# Mutating a minibinder against a Ktedonobacterales SH3 domain-containing protein

Target, an SH3 domain-containing protein from Ktedonobacterales (possibly one domain of it): MNRPQADPRRTCHVTKDYQASSPDPISVEAYESFAVSEKRSAWEDNPAWIWVWCTDQRGKSGWMPKNIIHMDADTKVGMTSSAYNAIELTVTVGQKLTIEHEESGWYWCYDQLGNHGWVPISHVLILS

Starting minibinder: MKPPLSDEEFDRMLERMGKVLQKVIEKYGLGNAAASEEGRKALIATLKLSLKFYEEELKRRAAQ

The predicted pose of the binder on its target:
Amino acid sequence: MNRPQADPRRTCHVTKDYQASSPDPISVEAYESFAVSEKRSAWEDNPAWIWVWCTDQRGKSGWMPKNIIHMDADTKVGMTSSAYNAIELTVTVGQKLTIEHEESGWYWCYDQLGNHGWVPISHVLILS
Amino acid sequence: MKPPLSDEEFDRMLERMGKVLQKVIEKYGLGNAAASEEGRKALIATLKLSLKFYEEELKRRAAQ
């Protein structure tokens, strides 16, 4: 029996606590330029999940997925075609979240109070 | 290959690109004849990246 086509707003529950790392990180709108640094991190040592340390025009910094960054090599000016906010959610075991999309080992989620943020895929289990 | 933007989404992309360019111009004082080399380079890079997104979208629309 085929299930209905996947809804990008599937739900999950938290299986491991996570504490958000920064309260006001980089936040850019679509086509907004930002500074791209040389600092890289592979989430969970996965070479497909590369994050790049970037700084917006407010001077706020944070990790952005390499997959969404288009960069001018000479100036290290970056741009993305979608809005991006690096804010993370603080979550506790048993909490239910709604998933909006996935990127480089993390889910962009919102909680039952309407707060949005990134949560590691490894810290949740999909409910449906 | 992602699908092409709708006409409304395409218009919004162009509008947002214009607002971003305005912010770069304001941030670096680029209406001033003595504007910094850093500011001019930032404007040029922003224009180049925006043009790349625009051209990629035109290709997607032409392929449909």

None of these binders was made or assayed, so every structure and binding effect is a prediction.

## Round 1: R16I+A45W+T46L

R16I+A45W+T46L was predicted to be severely damaging relative to the start. Binder R16, on helix 1, had formed a salt bridge with target E29 and lain against Y31. On helix 2, A45 had fitted against target D72, T75 and V77, while T46 grazed the surface. The variant could not be placed reliably. Tryptophan may have been too large for the alanine's space, but its effect was not isolated.

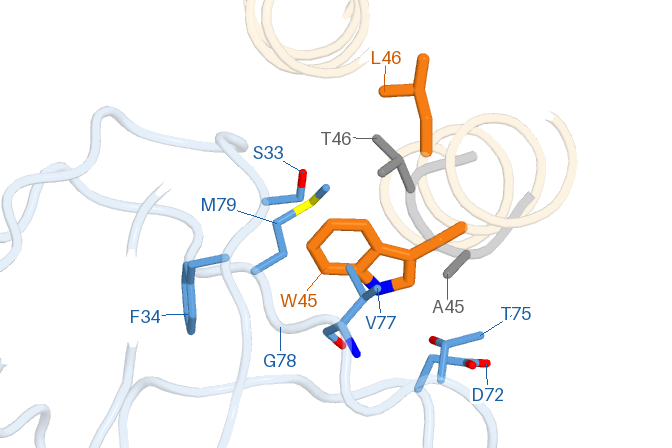
A45W+T46L overlaid on the earlier pose near target S33, D72, T75 and V77, with old side chains gray, new ones orange and target residues blue. In every panel, a dashed line is a polar contact in that particular model; the text counts only contacts that most of the models share.

## Round 2: R16M+T46I

The predicted effect of R16M+T46I was positive, and the variant became the running best. Binder M16 gave up the salt bridge to target E29 and settled against A30. Binder I46 packed against target S33, which threonine had only brushed. Closer nonpolar packing plausibly outweighed the lost charge pair, though either mutation could have supplied the gain.

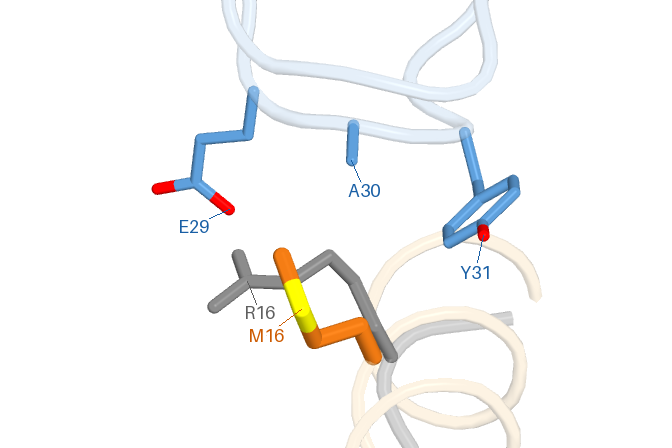
R16M beside target E29, A30 and Y31.

## Round 3: K27R+K52M+F53N

K27R+K52M+F53N had a strongly negative predicted effect and was dropped. Binder K27 and K52 had hydrogen-bonded to target Q57 and H70, respectively, and F53 had covered target Y31, H70, M79, T80 and S81. No dependable complex emerged. A small, polar asparagine seemed a poor substitute for that broad ring, although the lysine replacements may also have contributed.

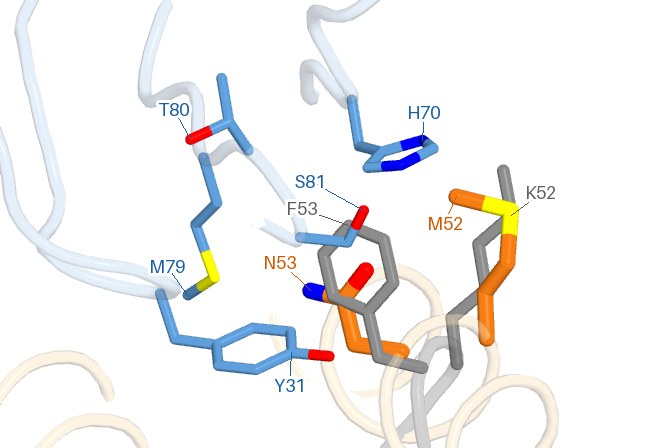
F53N and K52M near target Y31, H70 and M79.

## Round 4: P3E

P3E was predicted to be tolerated, with essentially no change, and was not carried forward. Neither proline nor glutamate made a lasting target contact from this loop near the binder's N terminus, consistent with the neutral result.

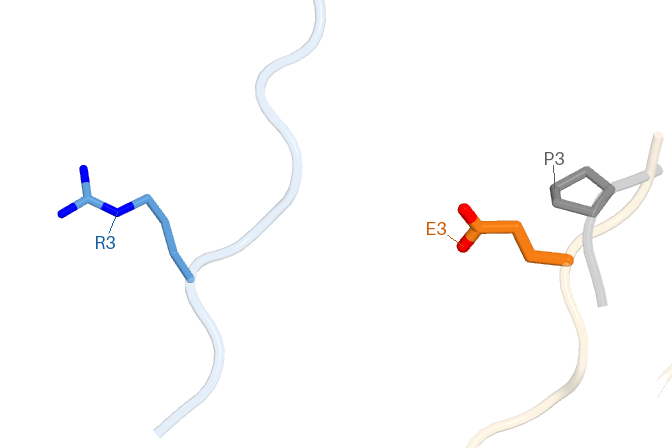
P3E shown with target R3.

## Round 5: A45Y+F53H

For A45Y+F53H, the predicted effect was sharply negative. The binder's position became uncertain. Tyrosine may have crowded target D72, T75 and V77, where a methyl group had fitted, while histidine offered target Y31 and M79 a smaller, more polar ring than phenylalanine.

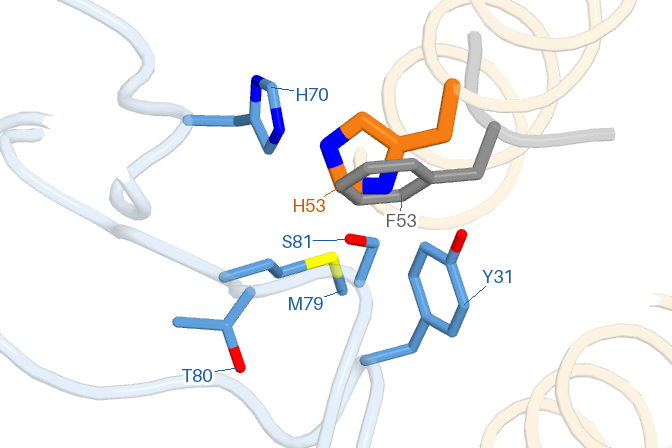
F53H among target Y31, H70, M79 and S81.

## Round 6: E9Y+M13L

E9Y+M13L, both on helix 1, was predicted to be highly damaging. Binder E9 had made no persistent contact, whereas M13 had rested on target Y31. Shorter, branched leucine might have fitted that ring less well, but with two mutations and no reliable pose, the cause stayed open.

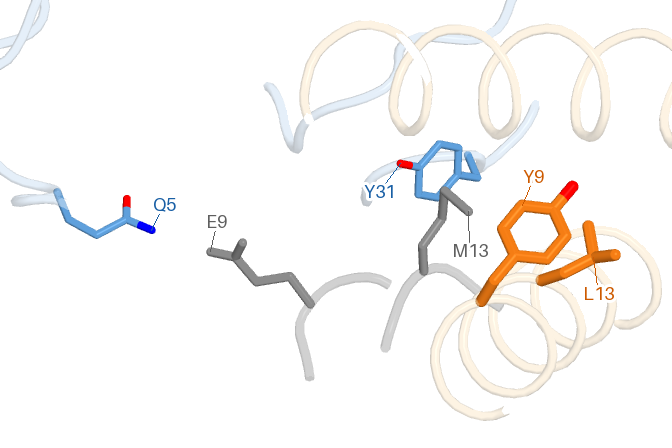
E9Y+M13L overlaid on the earlier pose, with target Q5 and Y31.

## Round 7: M17I+S50P

A large negative effect was predicted for M17I+S50P. Binder M17 had leaned on target Y31, and S50 had just reached target M79. The variant found no convincing placement. Proline, lacking a backbone amide hydrogen, may have distorted helix 2 beside L49, and isoleucine may have disturbed the packing on the tyrosine.

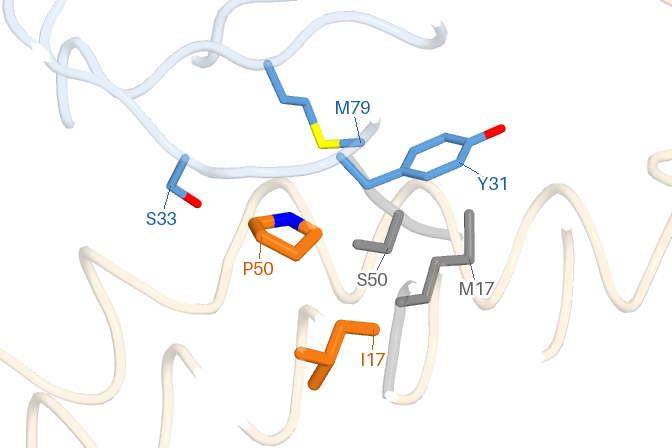
M17I+S50P near target Y31, S33 and M79.

## Round 8: V20D+L49S+F53W

V20D+L49S+F53W was predicted to be very damaging. Binder V20 had touched target E32, and L49 had nestled among target H70, M71, V77, G78 and M79, next to the surface under binder F53. The new contacts could not be established. Repulsion between aspartate and target E32, lost packing at 49 and excess bulk at 53 were all plausible causes.

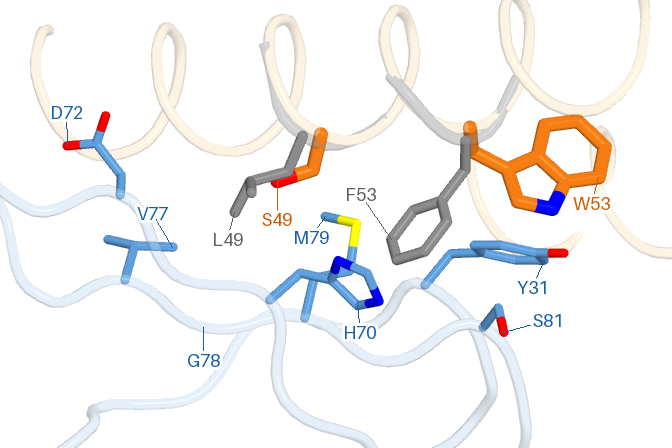
L49S and F53W overlaid on the earlier pose, with target Y31, H70, V77 and M79.

## Round 9: L49H

On its own, L49H had a strongly negative predicted effect. Leucine had packed across the target strands bearing H70 and M79, and replacing it was enough to leave the complex ill defined. This largely nonpolar spot apparently suited an aliphatic side chain better than a flat, polar ring.

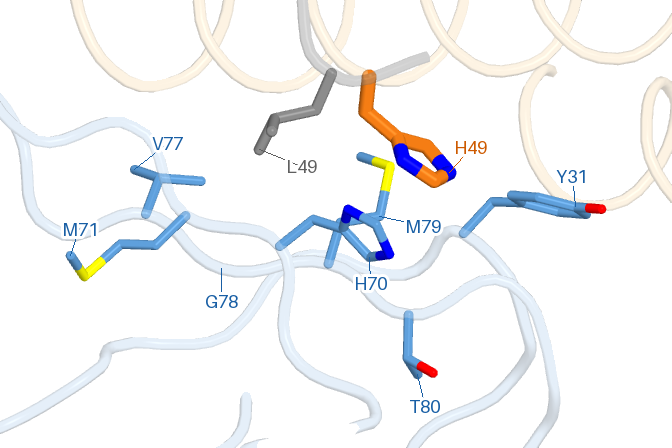
L49H overlaid on the earlier pose, with target H70, M71, V77 and M79.

## Round 10: P3Y+K41N+K48R

P3Y+K41N+K48R was predicted to be severely damaging. Binder P3 had lacked a steady partner, K41 had skimmed target D74 and T75, and K48 had formed a salt bridge with target D72. No trustworthy pose remained. Since arginine retained the positive charge, the old contacts did not readily explain so large a loss.

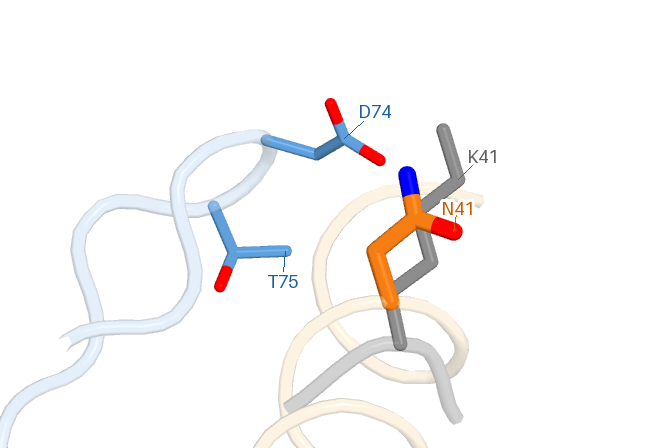
K41N beside target D74 and T75.

## Round 11: E9D+A45I

The predicted effect of E9D+A45I was heavily negative. The binder had no well-defined seat on the target. Branched isoleucine may have been too wide for the gap alanine filled at target D72, T75 and V77, although a contribution from E9D could not be excluded.

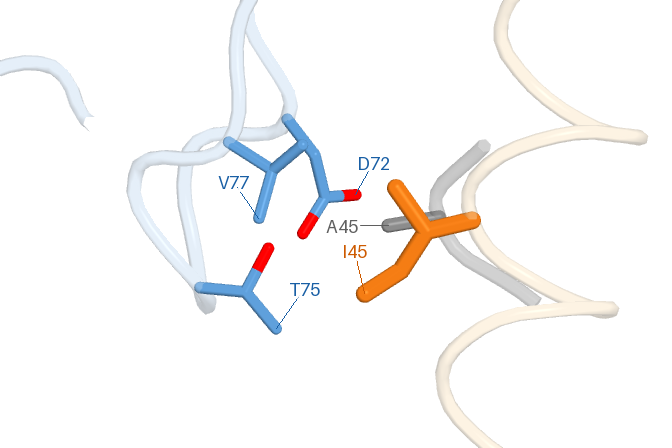
A45I facing target D72, T75 and V77.

## Round 12: P4V+L49V+F53M

P4V+L49V+F53M was predicted to be highly damaging. Binder P4 had made no regular contact, but L49 and F53 had shared target H70 and M79. Both replacements there were hydrophobic, yet no reliable complex formed, suggesting that reach and shape mattered too. The three effects could not be separated.

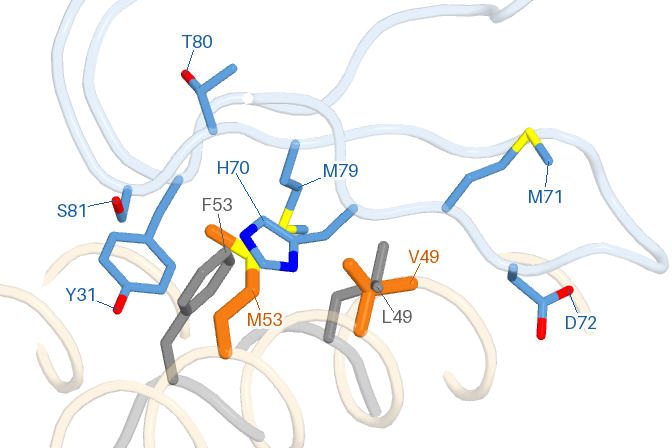
L49V and F53M near target Y31, H70, M71 and M79.

## Round 13: L49E

L49E carried a large negative predicted effect. As with histidine at this position, the binder could not be docked with confidence. Keeping the old arrangement would probably have buried a carboxylate against target V77 and M79, at a high cost in lost hydration.

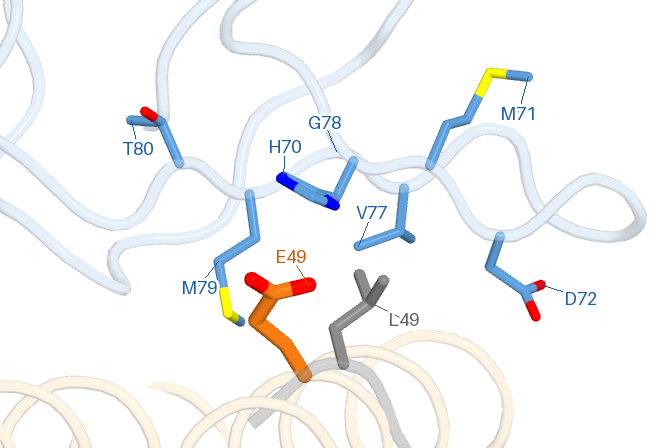
L49E overlaid on the earlier pose, with target H70, D72, V77 and M79.

## Round 14: P3Q+A45K

P3Q+A45K was predicted to be very damaging. Alanine's close fit against target D72, T75 and V77 gave way to an uncertain pose. Because binder position 3 had accepted glutamate, the long lysine was the likelier cause. Every larger residue at 45 had fared badly, though always alongside other mutations.

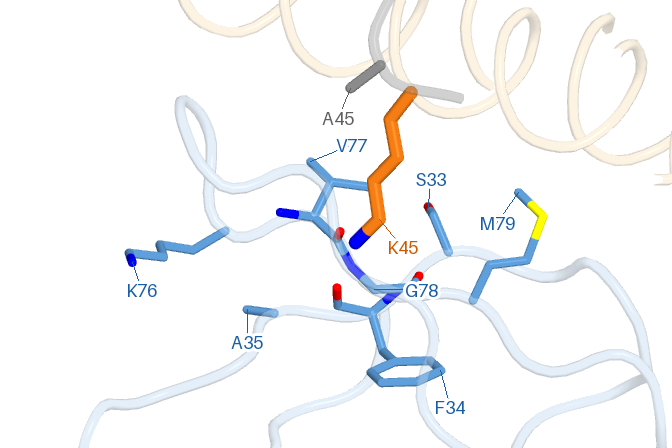
A45K overlaid on the earlier pose, with target S33, V77 and M79.

## Round 15: E9T

For E9T, the predicted effect was strongly negative. Neither side chain held a target contact, and binder M16 gained packing against target E32, so the contacts did not explain the loss. The result did weaken any case against M13L or A45I, each of which had come with a mutation at position 9.

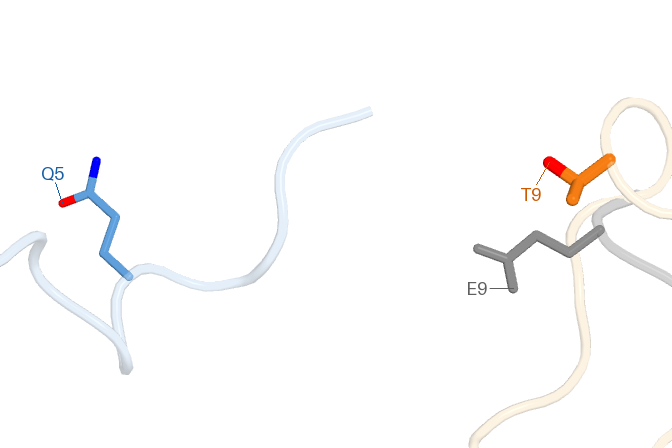
E9T shown with target Q5.

## Round 16: V20T

V20T was predicted to be advantageous and joined R16M+T46I in the running best. Binder T20 kept valine's contact with target E32, added packing against S33 and hydrogen-bonded to the backbone of Y31. Threonine resembles valine in shape but has a hydroxyl in place of a methyl, which probably let it engage this polar loop without crowding.

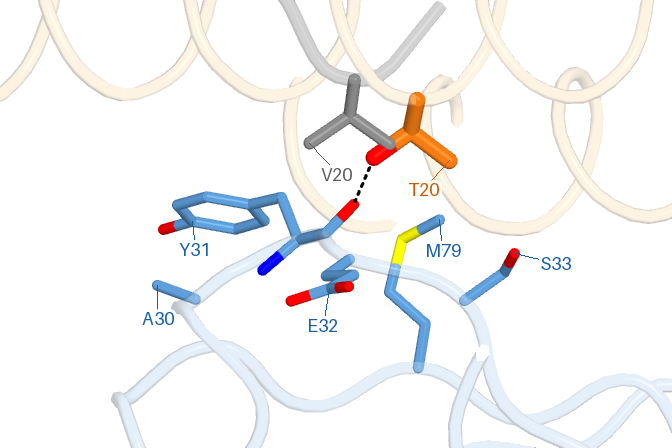
V20T beside target Y31, E32 and S33.

## Round 17: K23W+K41Y

Against the new running best, K23W+K41Y had a sharply negative predicted effect. Binder K23 and K41 had formed salt bridges with target E32 and D74, respectively. W23 instead lay against target Q57, and Y41 scarcely reached target T75, while binder M16 picked up contact with target E32. The aromatic rings apparently failed to compensate for the lost charge pairs.

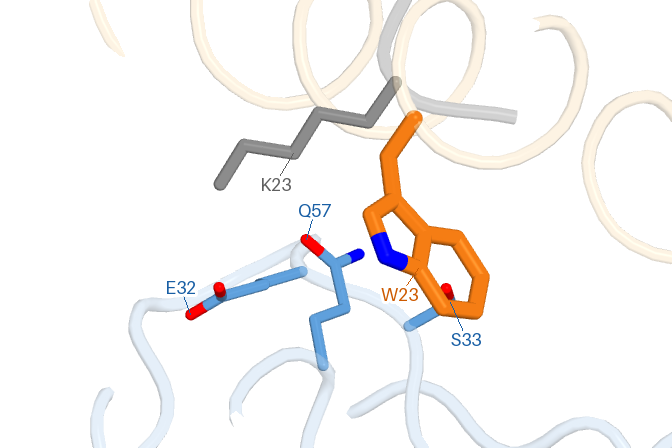
K23W near target E32, S33 and Q57.

## Round 18: A34D+A42E+K52F

A34D+A42E+K52F was predicted to be advantageous, and all three mutations were kept. On helix 2, E42 packed against target V77 where alanine had only grazed T75, and F52 turned a marginal contact with target H70 into steady packing. Binder D34, in a loop, had no regular partner. The added packing may have driven the gain, though no mutation was isolated. Salt bridges from binder R12 to target E29 and binder K41 to target D74 disappeared, so neither seemed essential.

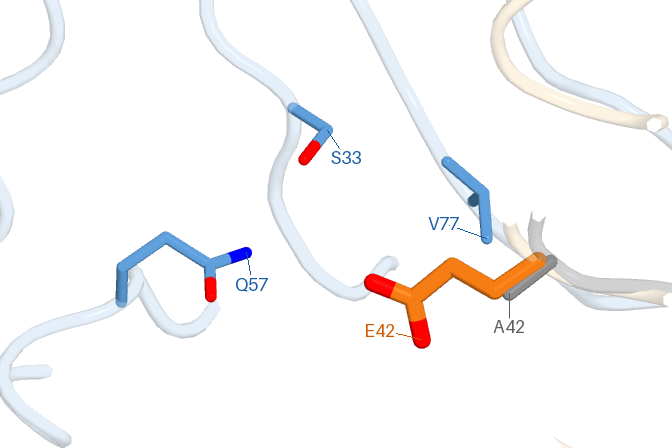
A42E near target S33, Q57 and V77.

## The resulting design and the target's preferences

The best design came from round 18. It carried R16M+V20T+A34D+A42E+T46I+K52F, whose combined predicted effect relative to the start was strongly positive, and its interface was modelled with confidence.

Final sequence: MKPPLSDEEFDRMLEMMGKTLQKVIEKYGLGNADASEEGRKELIAILKLSLFFYEEELKRRAAQ

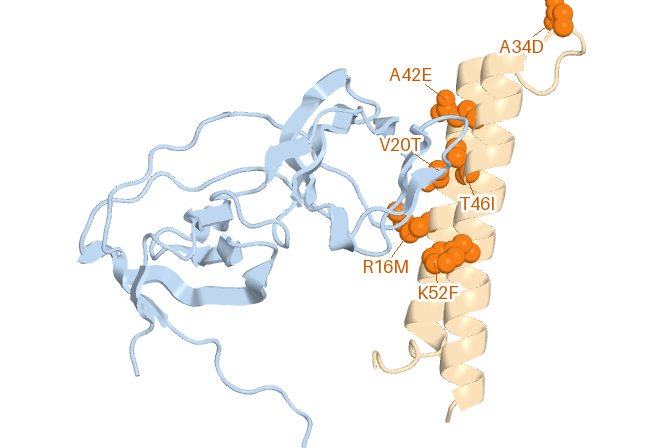
The final complex, with the target pale blue, the binder pale orange and side chains that differ from the start as orange spheres.

On binder helix 2, the predictions favored leucine at 49 and phenylalanine at 53 over target H70 and M79, with a small alanine at 45 against target D72, T75 and V77. Around them, the preferred design placed E42, I46 and F52 against target V77, S33 and H70, respectively. On helix 1, it gathered flexible methionines at 13, 16 and 17 around target Y31, with a small hydrogen-bonding threonine at 20 meeting that residue's backbone.

Single mutations argued most directly against polar or charged residues at binder position 49 and, without a contact explanation, against threonine in place of E9. On the weaker evidence of combined mutations, the predictions also favored avoiding bulk at 45, replacements for F53, proline within helix 2, and aromatic rings in place of both K23 and K41.